The binder covers a patch on a MoaD family protein from Methanosarcinaceae, made mostly of strands and nearby loops, with aromatic side chains bordered by charged ones. The structures and outcomes described here are all computed predictions, and none has been checked by experiment.

Target sequence: MANVKVKLFANLREIAQTSSLSLTGDSVKEVLLSLTEQYPALKELVFEAGTDAKLCGYINVFLNGNNIKHMEGLETVLSDDDELGIFPPVSGG

Starting binder, a nanobody (VHH): QVQLQESGGGLVQAGGSLRLSCAASGRTFSLLLVGWFRQAPGKEREFVATVFLGPDYLVYADFVKGRFTLSRDNAKNMVYLQMNSLKPEDTAVYYCGASDRLIDEDEPDKYDYWGQGTQVTVSS

The two are predicted to dock like this:
């Protein structure tokens, strides 16, 4: 499993009370599931309501500067020291 | 490696405007963020504004919100800081910084590349 740095922005930082954390997982999906298990208040901001791990349409996830929607999405494979940025919609604060 | 060069500084009366430019060259495709900092004599380098290039996500320090606007021209590898309603306390050397790592916007010690700085002096 890869050790991945996760960076949070805007209200996500306030909810998690941190801007950065390290998580492990083989895919973006696994890391985001770990994130929302540690911080349940993030769950509805990151995933759509329901049981499947589908990203909410208003957040953007970037892997090393590349939007995962242009990669394999939640199934994108991670490597050690990868950096995930979780950003609110365009026009930040 | 990336090289940054600031321009557009100068002397301006209080209430006036300046536009600072940051030209990036070299392996700019690896950059994740570009930001502006400023440093007055005897003070530490202070965060002003940063853009995260992938998401086009802009962050401003509280003291400059509403007066300064960050923008960019990707075709020219340029980042601009439009400074309006300038005050004497805005007097400082303004630095453009950039990183190819995902860092927080206000961590100057973590930025990988810096320009030489451009002086902004605001007189009353």
């Amino acid at each position: 499993m890869a050790n991945v740095k996760v960076k949070l922005f805007a209200n996500l930082r306030e909810i998690a009370q941190t801007s950065s954390l390290s998580l492990t997982g083989d895919s973006v999906k696994e890391v985001l599931l770990s994130l929302t298990e540690q911080y349940p208040a993030l769950k509805e901001l990151v995933f759509e309501a329901g049981t499947d791990a589908k990203l909410c349409g208003y957040i953007n996830v970037f892997l090393n500067g590349n939007n995962i929607k242009h990669m394999e999405g939640l199934e994108t494979v991670l490597s050690d020291d990868d950096e995930l940025g979780i950003f609110p919609p365009v026009s930040g604060g | 490696q990336v090289q940054l060069q600031e321009s557009g500084g100068g002397l301006v009366q209080a209430g006036g405007s300046l536009r600072l430019s940051c030209a990036a060259s070299g392996r700019t495709f690896s950059l994740l963020l570009v930001g502006w900092f400023r440093q007055a004599p005897g003070k530490e380098r202070e965060f002003v504004a940063t853009v995260f290039l992938g998401p086009d996500y802009l962050v401003y320090a509280d003291f400059v919100k509403g007066r300064f606007t960050l923008s960019r021209d990707n075709a020219k590898n340029m980042v601009y800081l439009q400074m309006n309603s300038l005050k004497p306390e805005d007097t400082a050397v303004y630095y453009c910084g950039a990183s190819d790592r995902l860092i927080d916007e206000d961590e100057p010690d973590k930025y990988d590349y810096w320009g030489q700085g451009t002086q902004v002096t605001v007189s009353s």

Numbering is sequential along each chain, not by an antibody scheme. At the start, the binder's CDR2 residues Phe52, Pro55 and Tyr57 cover the target's Phe9, Phe62 and Phe87. In CDR3, Arg101 and Leu102 meet target Glu83, while Asp104 and Glu105 pair with target Arg13. Each candidate is made from the running best, initially this design.

Candidate 1. Gain, loss or no change from G54K+P55Y+L58P+R101K?

Result: A large predicted loss. Binder Pro55 originally rests against target Phe62 and Phe87, with Gly54 grazing Phe62 and Gly65. Binder Leu58 brushes target Gly92, and Arg101 pairs with target Glu83. The variant cannot be placed reliably. Bulk at 54 and 55 may crowd the surface, or the new proline may distort CDR2, but no swap is isolated.

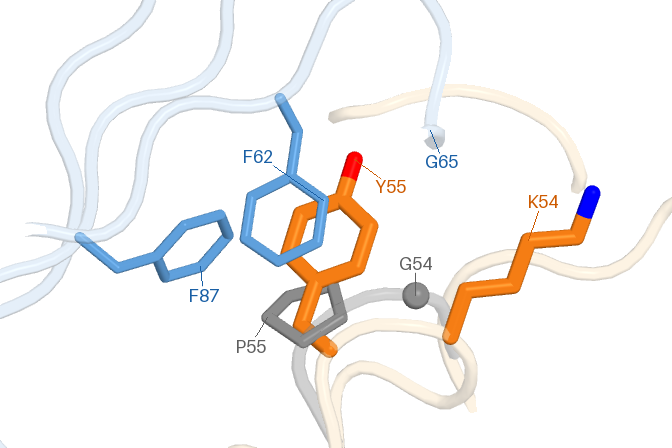
P55Y and G54K beside target Phe62, Gly65 and Phe87, with old side chains gray, new ones orange and target residues blue. Only one of the repeated predictions is pictured each time, with dashes for its possible hydrogen bonds; only those that persist from model to model count as bonds in the text.

Candidate 2. In terms of binding, is Y57L an improvement or a regression over the running best?

Result: A large predicted regression. Binder Tyr57 spans target Phe9, Phe87, Pro88 and Gly92, and with leucine no dependable complex emerges. In this design, the ring may supply coverage of the target's aromatics that a smaller side chain cannot replace.

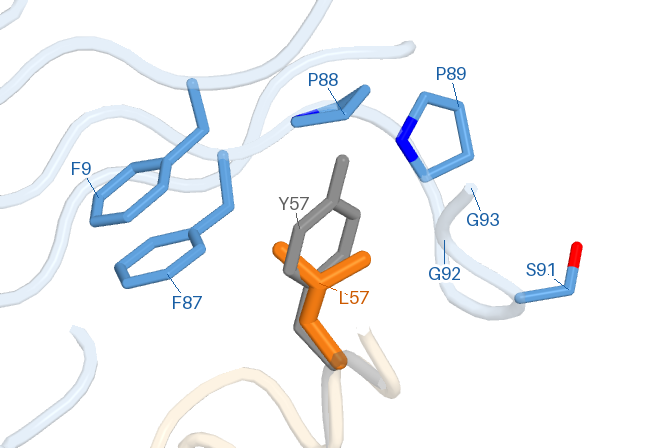
Y57L laid onto the earlier design's pose, near target Phe9, Phe87, Pro88 and Gly92.

Candidate 3. Is it true, as my colleague thinks, that F52I+Y57F+L58E+L102I binds more poorly than the running best?

Result: Yes, much more poorly in the prediction, with no clear binding position. The swaps remove the Phe52 ring from target Phe9 and Phe87, strip the hydroxyl from binder Tyr57, add a charge near target Gly92 and reshape the side chain against target Lys7 and Glu83. Lost aromatic packing is one plausible cause among several.

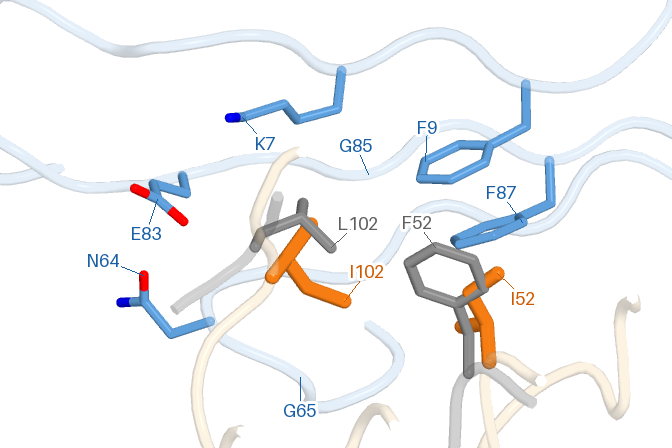
L102I and F52I with target Lys7, Phe9, Glu83 and Phe87.

Candidate 4. Would you label L33A+P55Y+R101K+I103V as gain, loss or neutral for binding?

Result: Loss, predicted to be large, and the binder's placement becomes uncertain. Binder Leu33 has no steady target contact beforehand, and Ile103 only skims target Lys7. P55Y and R101K alter firmer contacts, with the target's aromatics and Glu83. They also appear in candidate 1, which casts suspicion on them without separating their effects.

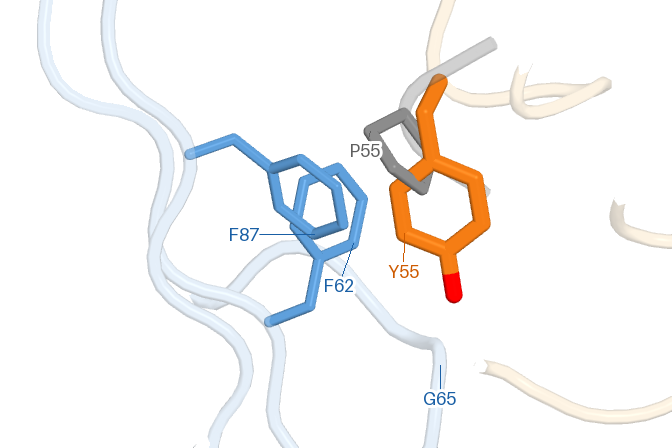
P55Y beside target Phe62, Gly65 and Phe87.

Candidate 5. If you try L102F in the binder, what outcome do you anticipate?

Result: A steep decline in predicted binding. Binder Leu102 lies against target Lys7 and Glu83 and makes a backbone hydrogen bond to Glu83. Phenylalanine yields no trustworthy arrangement, suggesting that the larger ring is hard to accommodate with the rest of the binder as it stands.

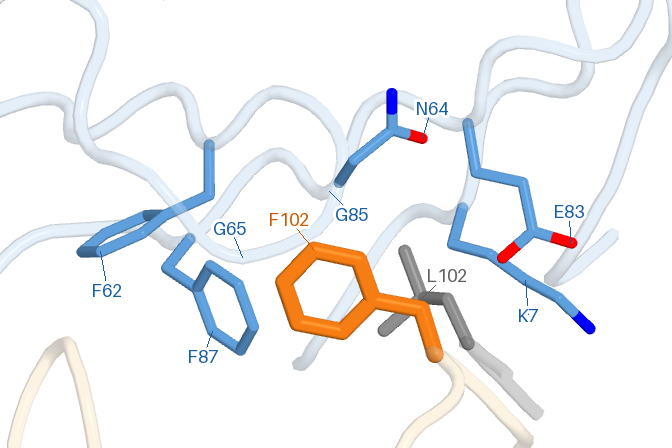
L102F among target Lys7, Phe62, Gly65, Glu83 and Phe87.

Candidate 6. Will the target be bound less tightly after L32R?

Result: Yes, less tightly, as modelled. In CDR1, Leu32 lightly meets target Asn64, Gly65 and Glu83, whereas arginine settles against Gly65. Elsewhere, binder Tyr57 shifts from target Phe9 to Ala10, and binder Leu102 reaches Phe9 but loses its backbone hydrogen bond to Glu83. These rearrangements may cost more than the new contact returns.

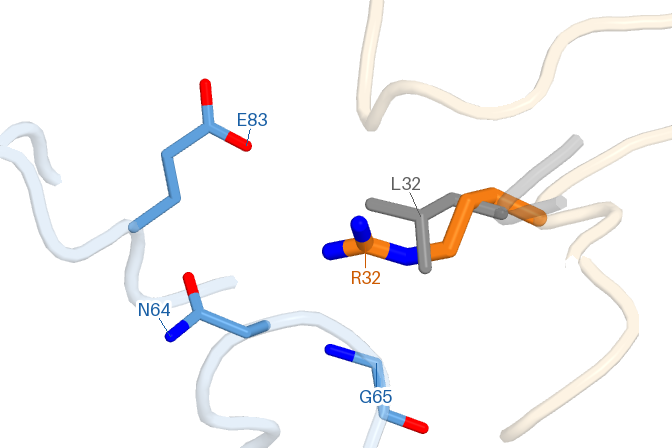
L32R near target Asn64, Gly65 and Glu83.

Candidate 7. Gain, loss or no change from F52Q?

Result: A large computed loss, so the starting design remains the running best. Binder Phe52 sits against target Phe9 and Phe87, and the glutamine variant finds no convincing position. A flexible polar amide is probably a poor substitute for a flat hydrophobic face against these rings.

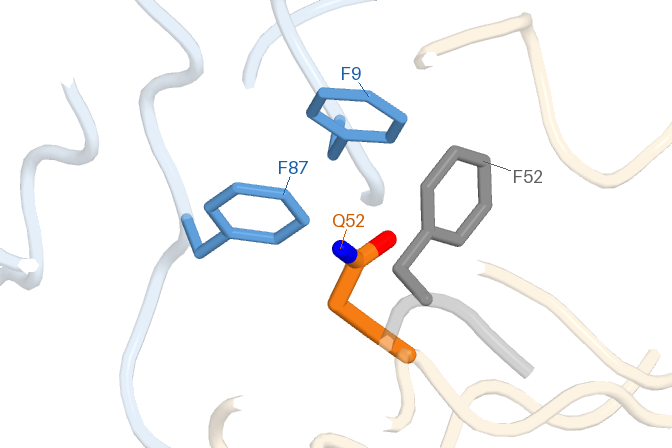
F52Q beside target Phe9 and Phe87.

Candidate 8. Is L32R+F52Y+L102F+D104Y an improvement or a regression over the running best?

Result: A predicted improvement, and all four swaps are carried forward. Binder Arg32 lies against target Gly65 and hydrogen-bonds to its backbone, while Tyr52 retains the packing with target Phe9 and Phe87. Binder Phe102 trades leucine's contacts for packing against target Phe9, Phe62, Gly65 and Phe87, plus a backbone hydrogen bond to Lys7.

Binder Tyr104 gives up aspartate's salt bridges to target Lys7 and Arg13. It instead lies along Lys7, Phe9, Arg13 and Ser19 and hydrogen-bonds to the backbone of Leu8 and Ser19. Binder Tyr57 leaves target Phe9 and Phe87 and picks up Ala10. Since L32R and L102F each hurt alone, the swaps appear to depend on one another, and none earns sole credit.

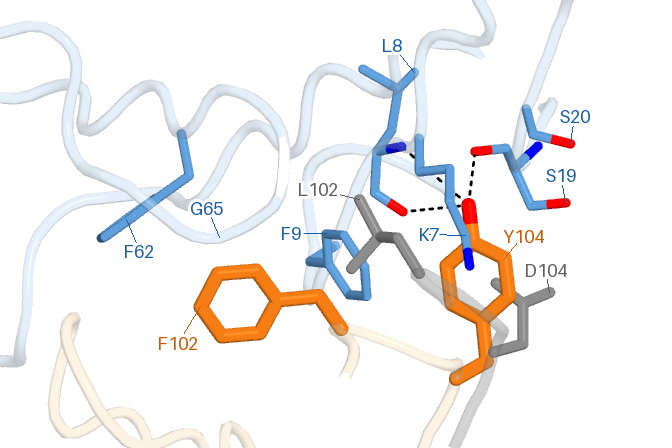
L102F and D104Y with target Lys7, Leu8, Phe9, Ser19, Phe62 and Gly65.

Candidate 9. My colleague thinks Y104E binds more poorly than the running best. Do you agree?

Result: Yes, predicted binding is far poorer. Binder Tyr104's broad packing and hydrogen bonds to the target backbone disappear, and glutamate only grazes target Arg13 and Ser19. An acid looks well matched to this basic edge, but it forms no salt bridge here and apparently cannot replace the ring.

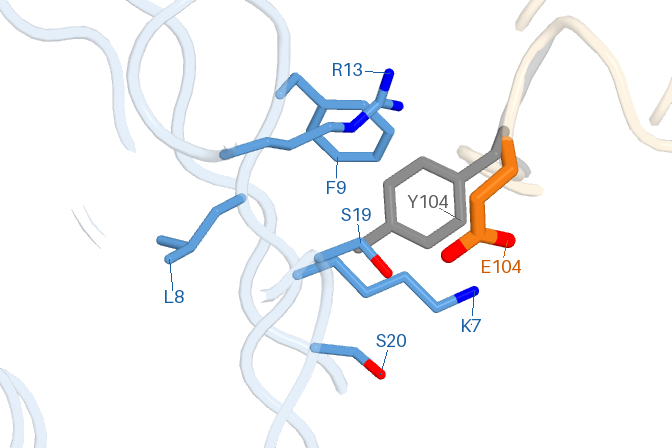
Y104E with target Lys7, Leu8, Phe9, Arg13 and Ser19.

Candidate 10. Which label fits F102V with respect to binding: gain, loss or neutral?

Result: Loss, and a large one by prediction. Binder Phe102 reaches across target Phe9, Phe62, Gly65 and Phe87, but the valine variant has no reliable placement. Its short, branched side chain probably leaves that hydrophobic surface poorly covered.

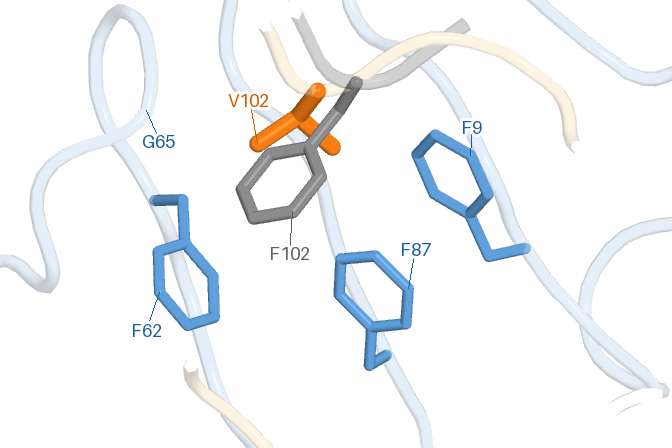
F102V facing target Phe9, Phe62, Gly65 and Phe87.

Candidate 11. What outcome for binding would you anticipate from Y104D?

Result: A sharp predicted decline. The restored aspartate forms a salt bridge with target Arg13 and a hydrogen bond to Ser19, and binder Tyr57 regains target Phe87. However, tyrosine's packing and its bonds to the target backbone are gone. This single reversal shows that Tyr104 matters in the running best, probably through those contacts.

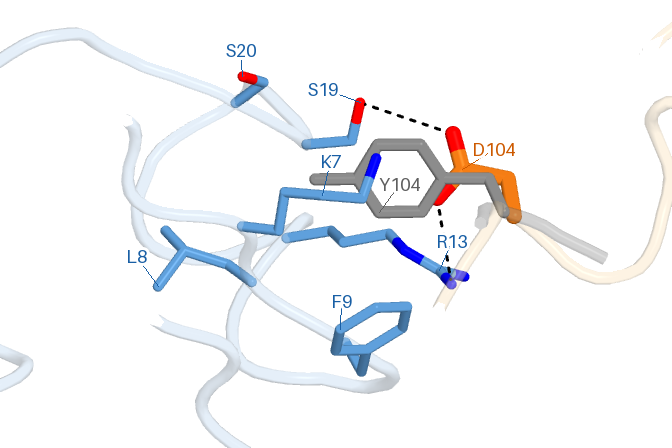
Y104D beside target Lys7, Leu8, Phe9, Arg13 and Ser19.

Candidate 12. Will the target be held less tightly after D56N?

Result: No, about equally tightly in the prediction, and the swap is not kept. Binder Asp56 only brushes target Val90, and asparagine makes no lasting contact. The charge at this peripheral position seems to matter little.

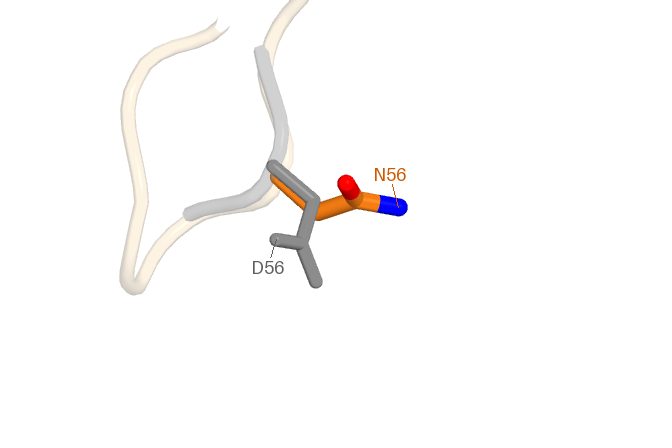
D56N, with no target residue close enough to be drawn.

Candidate 13. Gain, loss or no change from D56G+F102L+I103V+Y104D?

Result: A predicted loss. Binder positions 56 and 103 stay marginal. Leu102 keeps target Phe9 and Phe87 and regains Glu83, but lacks phenylalanine's reach to Phe62 and Gly65. Binder Asp104 replaces ring packing with salt bridges to target Lys7 and Arg13, and Arg32 moves its hydrogen bond from target Gly65 to Asn64.

The setback is milder than with Y104D alone. Together with candidate 5, this suggests that Asp104 works better beside Leu102 than beside Phe102, although the other swaps cloud the comparison.

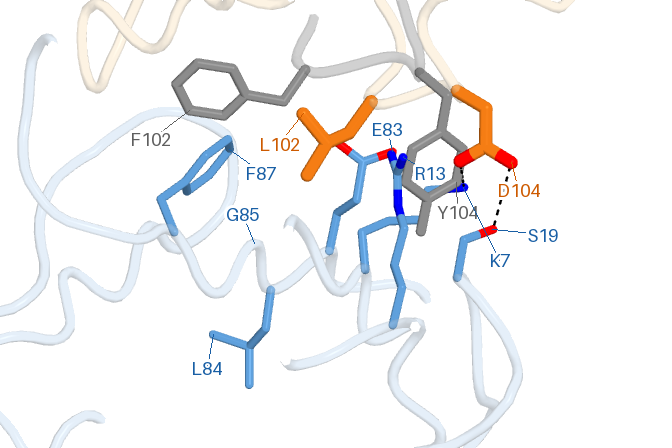
F102L and Y104D with target Lys7, Arg13, Ser19, Glu83 and Phe87.

Candidate 14. For binding, is R32K+Y52F+Y57G+Y104F an improvement or a regression?

Result: A large modelled regression, with no well-defined complex. The swaps replace the arginine bonded to target Gly65, remove the side chain against target Ala10 and Pro88, and delete the hydroxyls at binder positions 52 and 104. Lost hydrogen bonds or a looser CDR2 could each contribute.

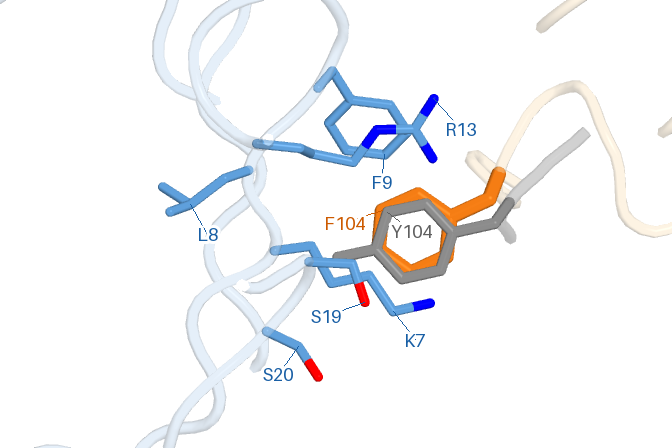
Y104F near target Lys7, Leu8, Phe9, Arg13 and Ser19.

Candidate 15. Is it true, as my colleague suspects, that G54R+F102K+I103L+E105Q binds more poorly than the running best?

Result: Yes, it is expected to bind far more poorly, and its position is unresolved. Binder Gly54 and Ile103 make only light contact beforehand. F102K puts a charge where a ring meets the target's aromatics, and E105Q removes the salt bridge to target Arg13. The added net positive charge may also suit target Lys7 and Arg13 badly, but the effects cannot be separated.

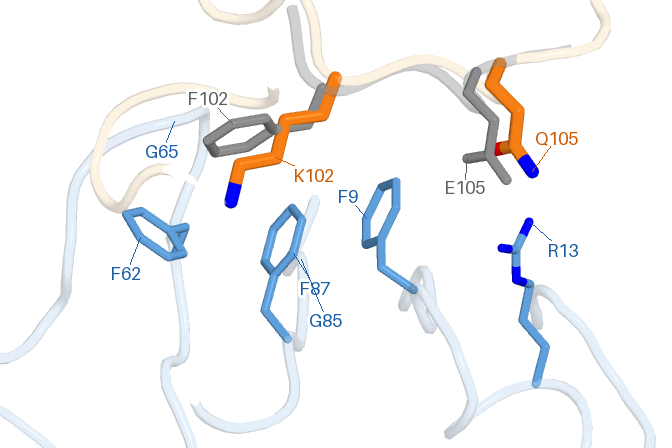
F102K and E105Q laid onto the earlier design's pose, with target Phe9, Arg13, Phe62 and Phe87.

Candidate 16. Would you label Y57L, made on the present running best, as gain, loss or neutral?

Result: A predicted gain, and the swap is kept. Binder Tyr57 here contacts target Ala10 and Pro88, whereas leucine nestles against Pro88 and Val90. In candidate 2, the same swap removes a ring that covers target Phe9 and Phe87. Now binder Phe102 shares that task with Tyr52, plausibly freeing position 57 for an aliphatic side chain suited to proline and valine.

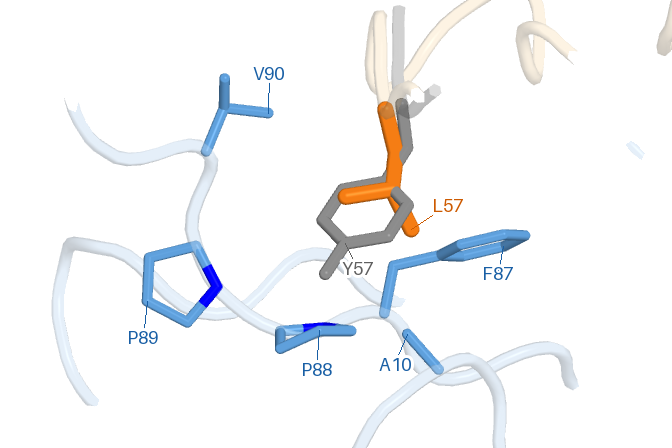
Y57L with target Ala10, Phe87, Pro88 and Val90.

The best design overall is candidate 16, carrying L32R+F52Y+Y57L+L102F+D104Y. It is predicted to bind far better than the start, with a confidently modelled interface.

Final sequence: QVQLQESGGGLVQAGGSLRLSCAASGRTFSLRLVGWFRQAPGKEREFVATVYLGPDLLVYADFVKGRFTLSRDNAKNMVYLQMNSLKPEDTAVYYCGASDRFIYEDEPDKYDYWGQGTQVTVSS

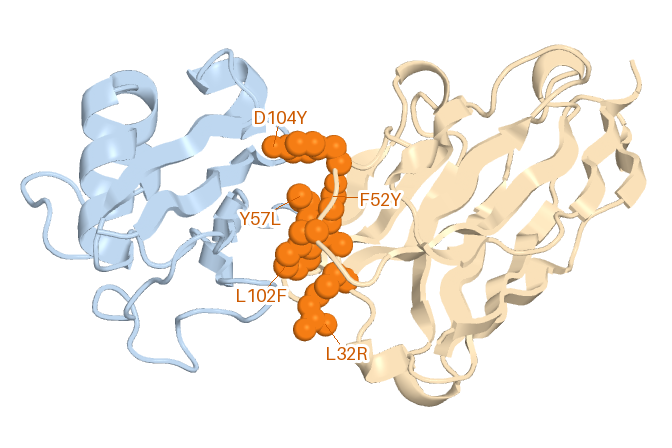
The whole final complex, with the target pale blue, the binder pale orange and side chains that differ from the start as orange spheres.

Against this target, the predictions favor aromatic rings at binder positions 52 and 102, which join Pro55 in covering target Phe9, Phe62 and Phe87. Phe102 is favored in the company of Tyr104, which lies along target Lys7 and Arg13 and bonds to the backbone of Leu8 and Ser19. With these in place, leucine is preferred at 57, against target Pro88 and Val90. Around the rim, the favored design pairs binder Arg32 with the target's Gly65 backbone, Arg101 with target Glu83 and Glu105 with target Arg13, though their individual benefits are not established.

The predictions disfavor glutamine at 52, valine at 102 and an acid at 104 beside Phe102, however inviting the nearby positive charges look. Bulky residues at 54 and 55 and lysine at 102 are also suspect, but only from combined swaps. Above all, the preferences depend on context: a ring at 57 appears dispensable only once other binder residues cover the target's aromatic patch.